Student: The site on this target, a biotin-dependent enzyme from Bacillota, combines a strand edge, whose backbone needs hydrogen-bond partners, with greasy methionines beside charged glutamates. How can an 82-residue minibinder satisfy both?

Target sequence: MKYIVTINNQNYEVEVEKGQASVVKTTETAAPSVPPAPVAVQAAPAPAPAQLAAVNGTPAAGTPVPAPMPGTVISIKAQTGQKVQQGEVLVILEAMKMENEITAPVQGVVAQIIAVKGSSVSTGDVLVVIQ

Starting binder: SPAARARLKLMIDEPMGMVFYNINQGKLKKAEKAADLLDDVAAETRDKYEKRMVLILKALSQLAVREAKKNPGGNYSWHFAQ

In silico complex, binder last:
Amino acid sequence: MKYIVTINNQNYEVEVEKGQASVVKTTETAAPSVPPAPVAVQAAPAPAPAQLAAVNGTPAAGTPVPAPMPGTVISIKAQTGQKVQQGEVLVILEAMKMENEITAPVQGVVAQIIAVKGSSVSTGDVLVVIQ
Amino acid sequence: SPAARARLKLMIDEPMGMVFYNINQGKLKKAEKAADLLDDVAAETRDKYEKRMVLILKALSQLAVREAKKNPGGNYSWHFAQ
């Protein structure tokens, strides 16, 4: 298993190999165009022409609000058509006995609510779309 | 085993996600509490080397919180690579 943690200009690589765990510190300042890499690494490449089936529809055009961590949707504060400000709470996720308020990254109007109360989500799953 | 590895990954990803999300929201107290939850993951981890990895991730999470107190506009992220 290998994890990479970025703290300012330093990358820390943490890996378990047979018989050891290690940290490798690297500084990477190669001019990457840094899209919000982030947790966003698992930006859900939401592809499928698929299923307009109910529960987890394809995200509408607009700004997707992804789950930043795995967890259970315990409350949906947003409503379709609602005006929201940046920082306004949209969804509450429970992870490891802690509630985490998932907020709007931009102001706009809630175009779609994909999250379902009581369901489990993975990192990157789109919860809400804001236009 | 693949199932045990997938479970450990889930147990790590929850608190790691909470730490860095809350850092980027400016909620440093909550990020600090989330970093402490990695102790619970380590306590449930029986393999010596996996437990060590979890504790290293906790230490890095705590470092990220401390650095974010000094430099709130800095770059704080993580990801599972393999």

Tutor: The starting design pairs its terminal strand with the target's K2 to T6, lays helix 3 across that sheet, and brings helices 1 and 2 against the target's P70, M96 and M98. All structures here are modelled, so every effect on binding is a prediction. Each round edits the parent, meaning the best binder so far.

Student: What comes of Y49->D, R52->K, S77->G and A81->V?

Tutor: They are predicted to be harmless, and the parent stays. On helix 3, D49 still meets target G19 and Q20, and K52 still meets target A21. Binder positions 77 and 81 keep their backbone hydrogen bonds to target T6 and K2, which need no particular side chain.

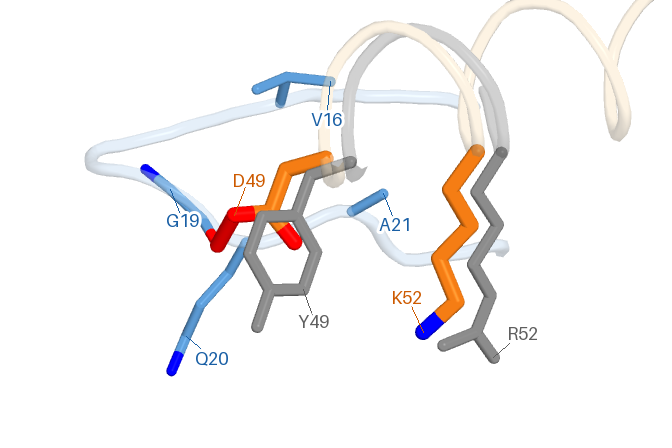
Y49->D and R52->K near target G19, Q20 and A21, with old side chains gray, new ones orange and target residues blue. Dashes in these pictures mark polar contacts in a single prediction; only those that persist from model to model count as bonds in the text.

Student: And M53->I, N75->W, W78->L and Q82->M?

Tutor: That is a large predicted loss, with no reliable placement on the target. In the parent, M53 spans target M1, Y3, V14 and V16, W78 covers target Y3 and V5, and N75 sits against target N8. Smaller residues at 53 and 78 may leave the sheet poorly covered, though no single edit can be blamed.

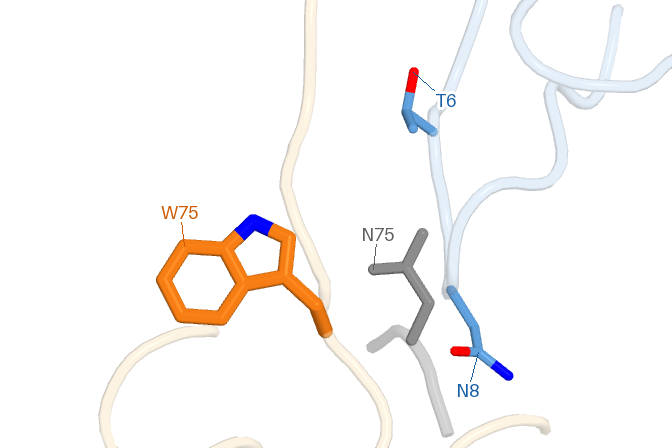
N75->W beside target T6 and N8.

Student: How do G17->F, K27->Y, L63->M and E67->H fare?

Tutor: They rank far lower, and the binding geometry becomes uncertain. The parent's G17, on helix 1, only grazes target P68 and M69, where a ring might not fit. Tyrosine also cannot replace the salt bridge from binder K27 to target E101, and the other edits alter neighbors of target I7.

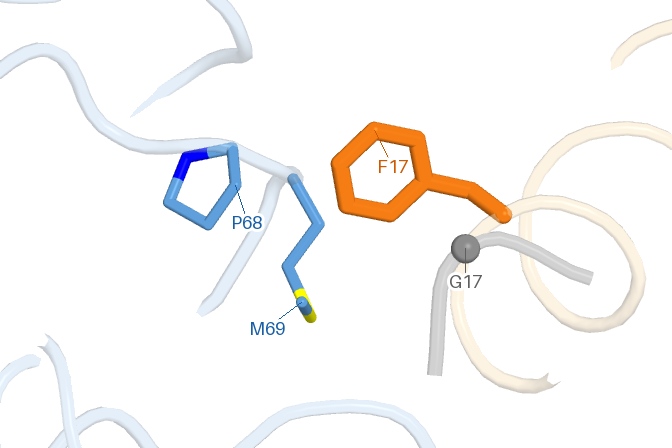
G17->F near target P68 and M69.

Student: What about D13->E, F20->L, K30->R and L57->I?

Tutor: The modelled interface deteriorates sharply, leaving no dependable arrangement. The parent's D13 hydrogen-bonds to target Y3 and its K30 to the backbone of target E99, while F20 and L57 rest on the target's sheet. Each edit keeps the chemical class but changes reach or shape, so the combined misfit may be geometric.

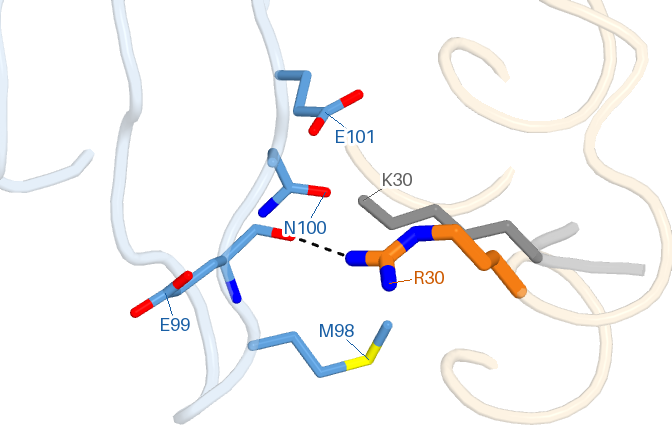
K30->R beside target M98, E99, N100 and E101.

Student: Suppose we take I12->E, K30->V, L37->E and A64->Q.

Tutor: The set is predicted to be very harmful, and no trustworthy complex emerges. Binder I12, L37 and A64 originally touch target Y3, M96 and I7, so charged or polar groups would now face largely nonpolar partners. Valine at 30 also lacks lysine's hydrogen-bonding tip. Any of these could contribute.

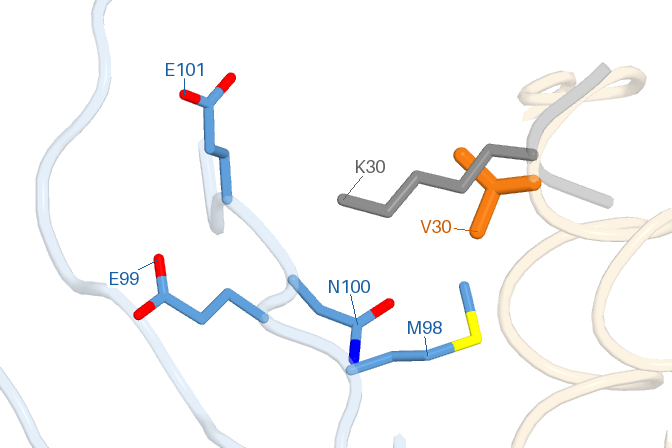
K30->V, overlaid on the parent's pose, near target M98 and E99.

Student: Where do K9->R, Y21->K, L37->F and L57->K land?

Tutor: Far below the parent, without a credible docking position. The parent's Y21 nestles against target P68, M69 and I102 and hydrogen-bonds to the backbone of target T103. Its L57 lies on target Y3 and V14. Lysine would bring charge into both greasy spots, a plausible but unisolated cause.

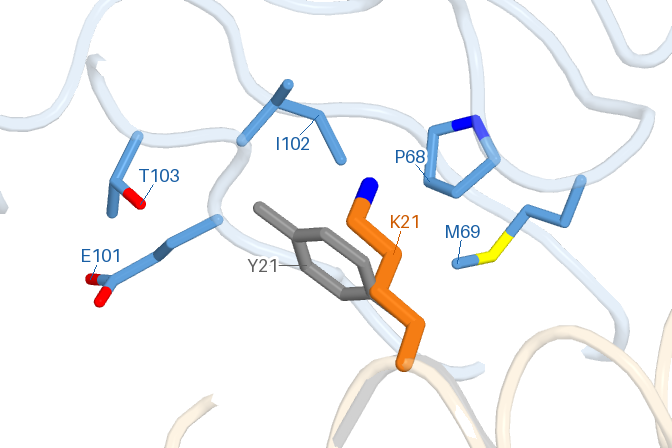
Y21->K, overlaid on the parent's pose, near target P68, M69, I102 and T103.

Student: What does Q82->N do alone?

Tutor: The ranking is essentially unchanged, so the parent stays. The binder's last residue gives up its backbone hydrogen bond to target K2 and now only brushes it. This end of the strand pairing seems dispensable.

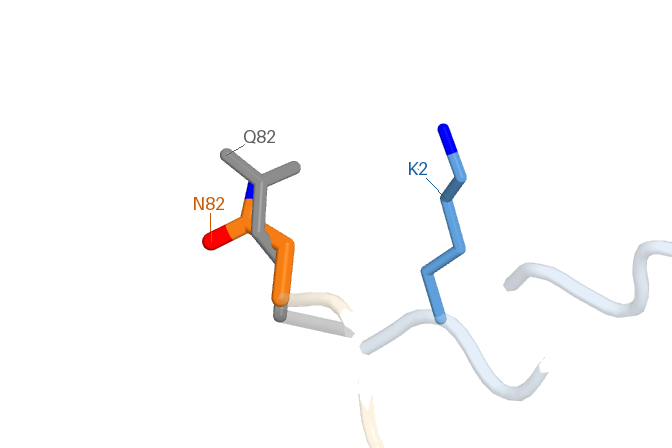
Q82->N beside target K2.

Student: And E14->Q?

Tutor: It brings a large predicted gain and becomes the parent. On helix 1, E14 lies against target P70 and M96. Q14 keeps both, adds target A95, and hydrogen-bonds to the backbone of target P70. Glutamine is similar in size, but its neutral amide can donate a hydrogen bond and probably costs less to bury than a carboxylate.

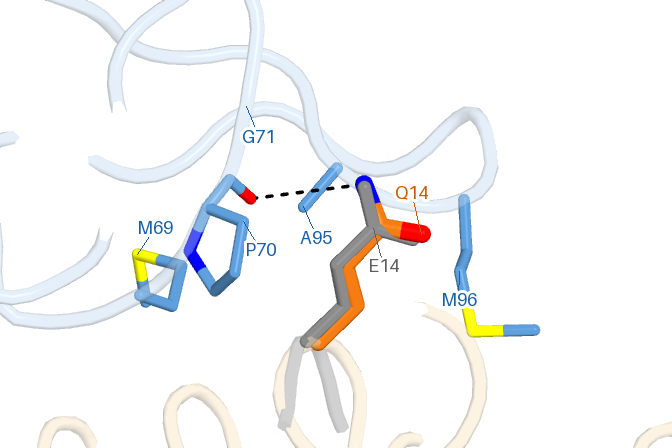
E14->Q among target P70, A95 and M96.

Student: How about Y76->F?

Tutor: It is predicted to be harmless but is not kept. This strand residue still touches target I7 and N8, although its hydrogen bond to N8 disappears, as does the one from binder N71. Those bonds apparently add little, perhaps because water can replace them.

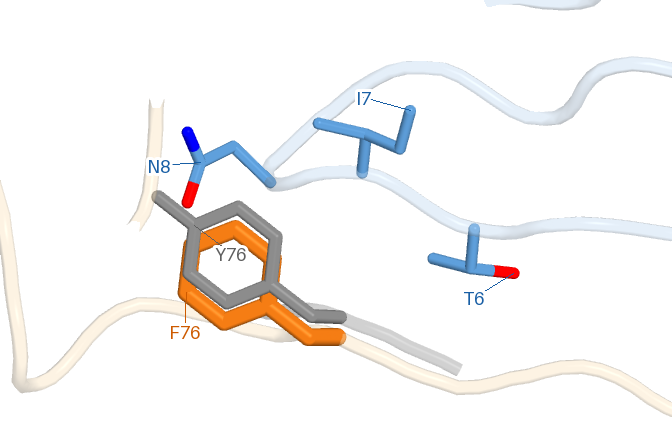
Y76->F beside target I7 and N8.

Student: What happens with P15->V, D36->K, L63->K and F80->Y?

Tutor: The modelled interface improves, and all four carry forward. V15 keeps proline's contact with target M96 and may make helix 1 more regular. K63 retains target I7 and adds target Y12, while Y80 stays on target M1 and Y3. Position 36 has no lasting target contact either way. Binder M11 and A34 pick up target M96 and M98, respectively, as binder L37 leaves M96. The credit belongs to the set.

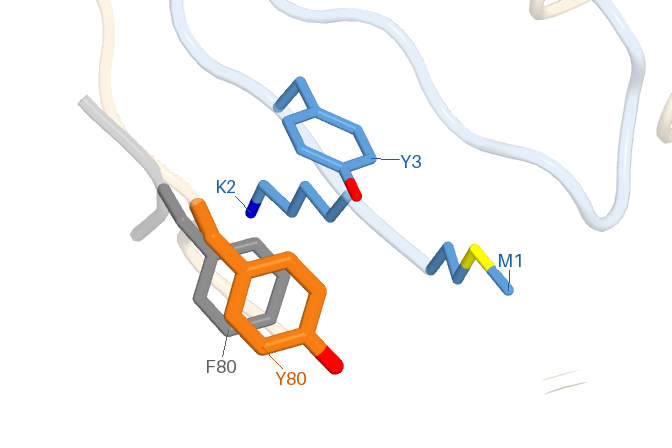
F80->Y beside target M1, K2 and Y3.

Student: What is the effect of D13->S?

Tutor: There is no clear predicted gain or loss, so D13 stays. Serine keeps the contact with target P70 but drops the hydrogen bond to target Y3, while binder E50 gains a contact with target M1. That hydrogen bond looks optional here.

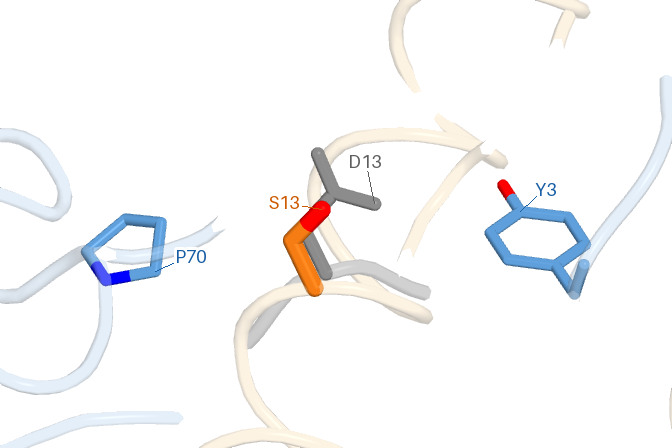
D13->S between target Y3 and P70.

Student: And I56->V?

Tutor: It ranks level with the parent, which remains. Valine touches the same target residues from helix 3, V14 and A21, suggesting that a slightly smaller branched side chain is enough.

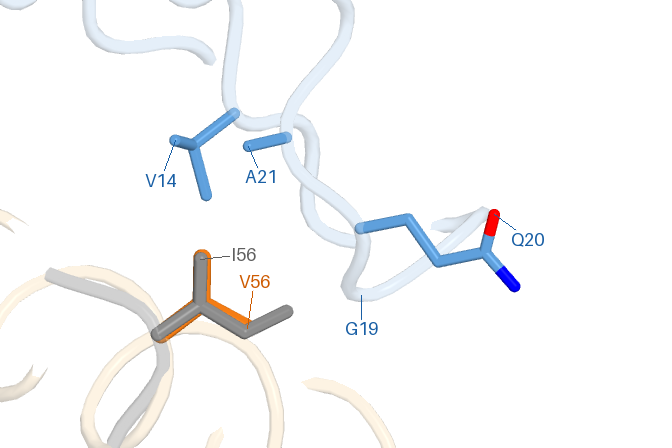
I56->V near target V14 and A21.

Student: What does H79->F give?

Tutor: The modelled interface holds steady, and the edit is not adopted. Phenylalanine preserves both the backbone pairing and the side-chain contact with target I4. It also reaches target A43, while binder K63 loses target Y12, with no evident net benefit.

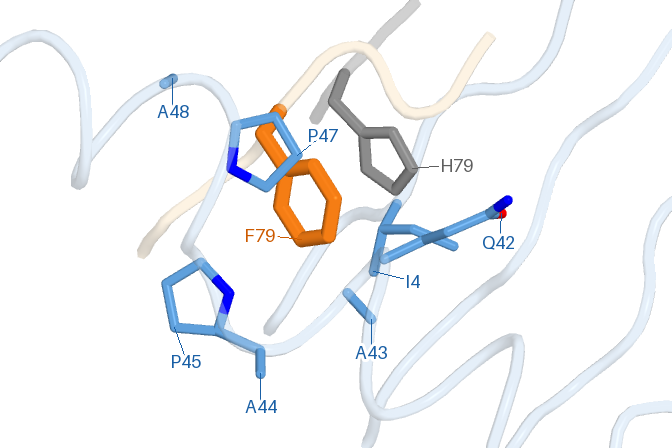
H79->F near target I4 and A43.

Student: Now take L8->Y, Y21->E, N22->D and Q25->K.

Tutor: They produce a large predicted loss, and the binder's position becomes unreliable. The parent's L8 touches target M1, N22 hydrogen-bonds to target N100, and Y21 and Q25 hydrogen-bond to target T103. The edits remove the ring from position 21 and put acids near target E101, so lost packing and repulsion are both possible.

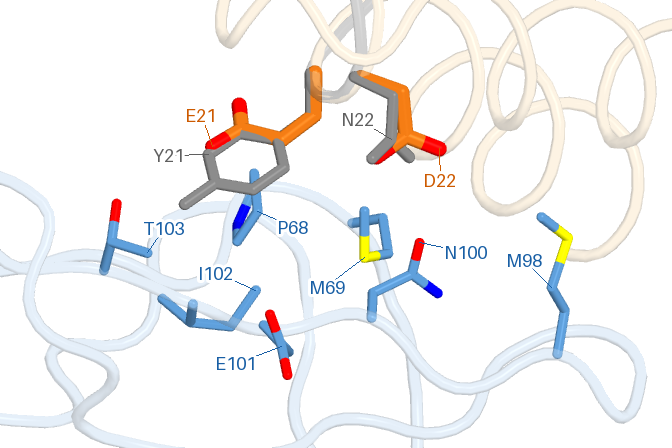
Y21->E and N22->D, overlaid on the parent's pose, near target M69, N100, E101 and T103.

Student: How does G17->L do by itself?

Tutor: It is predicted to be very harmful. Leucine makes fuller contact with target M69 than glycine does, yet binder L10 and D13 lose target P70, and binder M11 loses target M96. The added bulk seems to prop helix 1 away from the surface. That fits the earlier set containing G17->F, and here the edit is isolated.

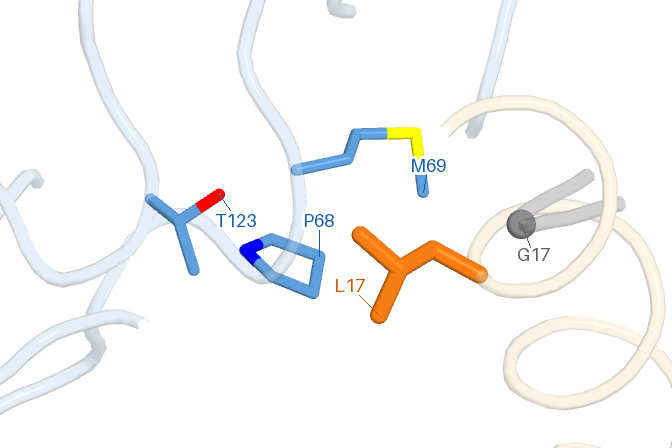
G17->L beside target P68 and M69.

Student: What about M11->V, Q25->F, A34->F and R52->T?

Tutor: Together they rank much lower. F25 trades the hydrogen bond to target T103 for contact with target P105. V11 and F34 keep target M96 and M98, and T52 meets target A21. However, binder Q14 loses target M96, Y21 loses target M69, and N22 loses its bond to target N100. The new rings may disturb how helix 1 sits.

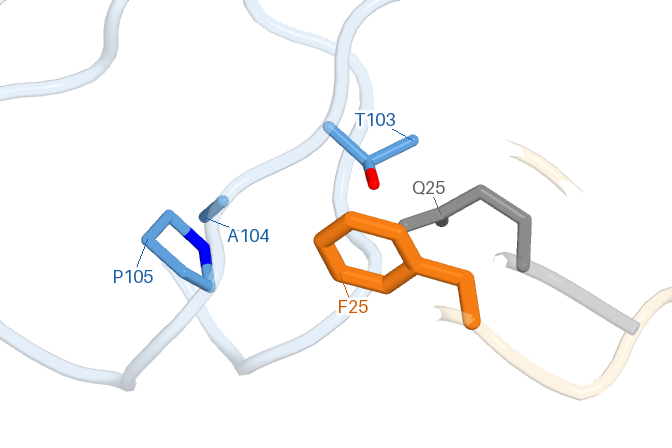
Q25->F near target T103 and P105.

Student: And K9->R, F20->D, L37->F and I56->L?

Tutor: The modelled interface deteriorates badly. R9 keeps target M1, F37 adds target M96, and L56 exchanges target A21 for S22 and V24. Meanwhile D20 loses phenylalanine's contact with target V5, and binder N71 and Y76 lose their hydrogen bonds to target N8. Replacing a hydrophobic ring with an acid is a likely contributor, though it is not isolated.

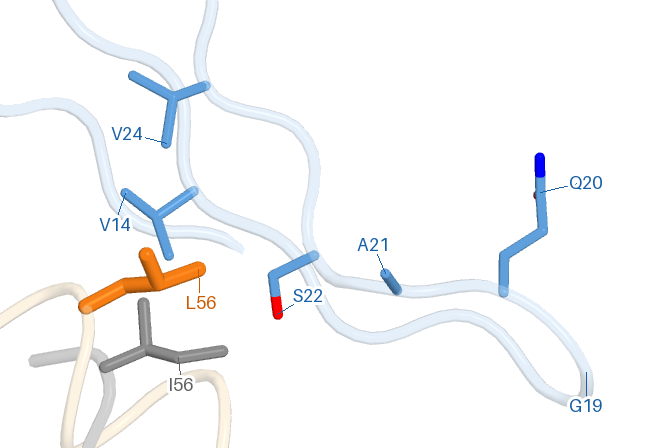
I56->L near target V14, A21, S22 and V24.

Student: What follows from M18->A, L60->Q, Y76->R and H79->K?

Tutor: A large predicted loss, with the binder shifting position. The parent's M18 reaches target M69, A95, M96, M98 and N100, whereas alanine only skims M69 and N100. Q60 lets go of target V5 and Y12, R76 of target I7 and N8, and K79 of target I4. Both faces of the interface lose packing, so the cause cannot be narrowed down.

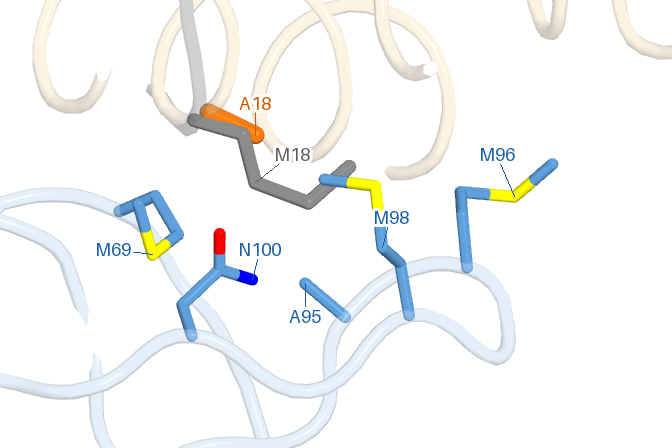
M18->A among target M69, A95, M96, M98 and N100.

Student: Which design comes out best overall?

Tutor: The one carrying E14->Q, P15->V, D36->K, L63->K and F80->Y. It ranks far higher than the start, with a confidently predicted interface.

Its sequence is: SPAARARLKLMIDQVMGMVFYNINQGKLKKAEKAAKLLDDVAAETRDKYEKRMVLILKALSQKAVREAKKNPGGNYSWHYAQ

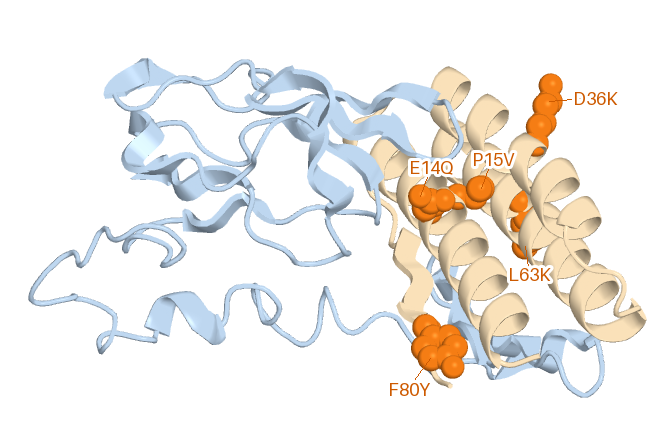
The final complex, with the target pale blue, the binder pale orange and side chains that differ from the start as orange spheres.

Student: So what does this target want from a binder?

Tutor: The predictions favor a close-fitting helix 1, with glutamine at binder position 14 and glycine at 17, the clearest single-edit lessons. Q14's hydrogen bond to the target P70 backbone is absent from the final model, so its neutrality may matter more than that bond.

On the weaker evidence of contacts and grouped edits, they favor hydrophobic binder residues M18 and Y21 around target M69, and F20, M53, L57, L60 and W78 over the target's sheet. Binder N22, Q25, K27 and K30 supply polar partners for target E99 to T103, and the strand supplies backbone pairing. The best design also retains V15, K36, K63 and Y80 as a group.

Binder positions 13, 56, 76, 79 and 82 tolerate the edits tried singly. The predictions argue against an acid at 14, bulk at 17, and combinations that shrink the hydrophobic anchors or replace them with charges.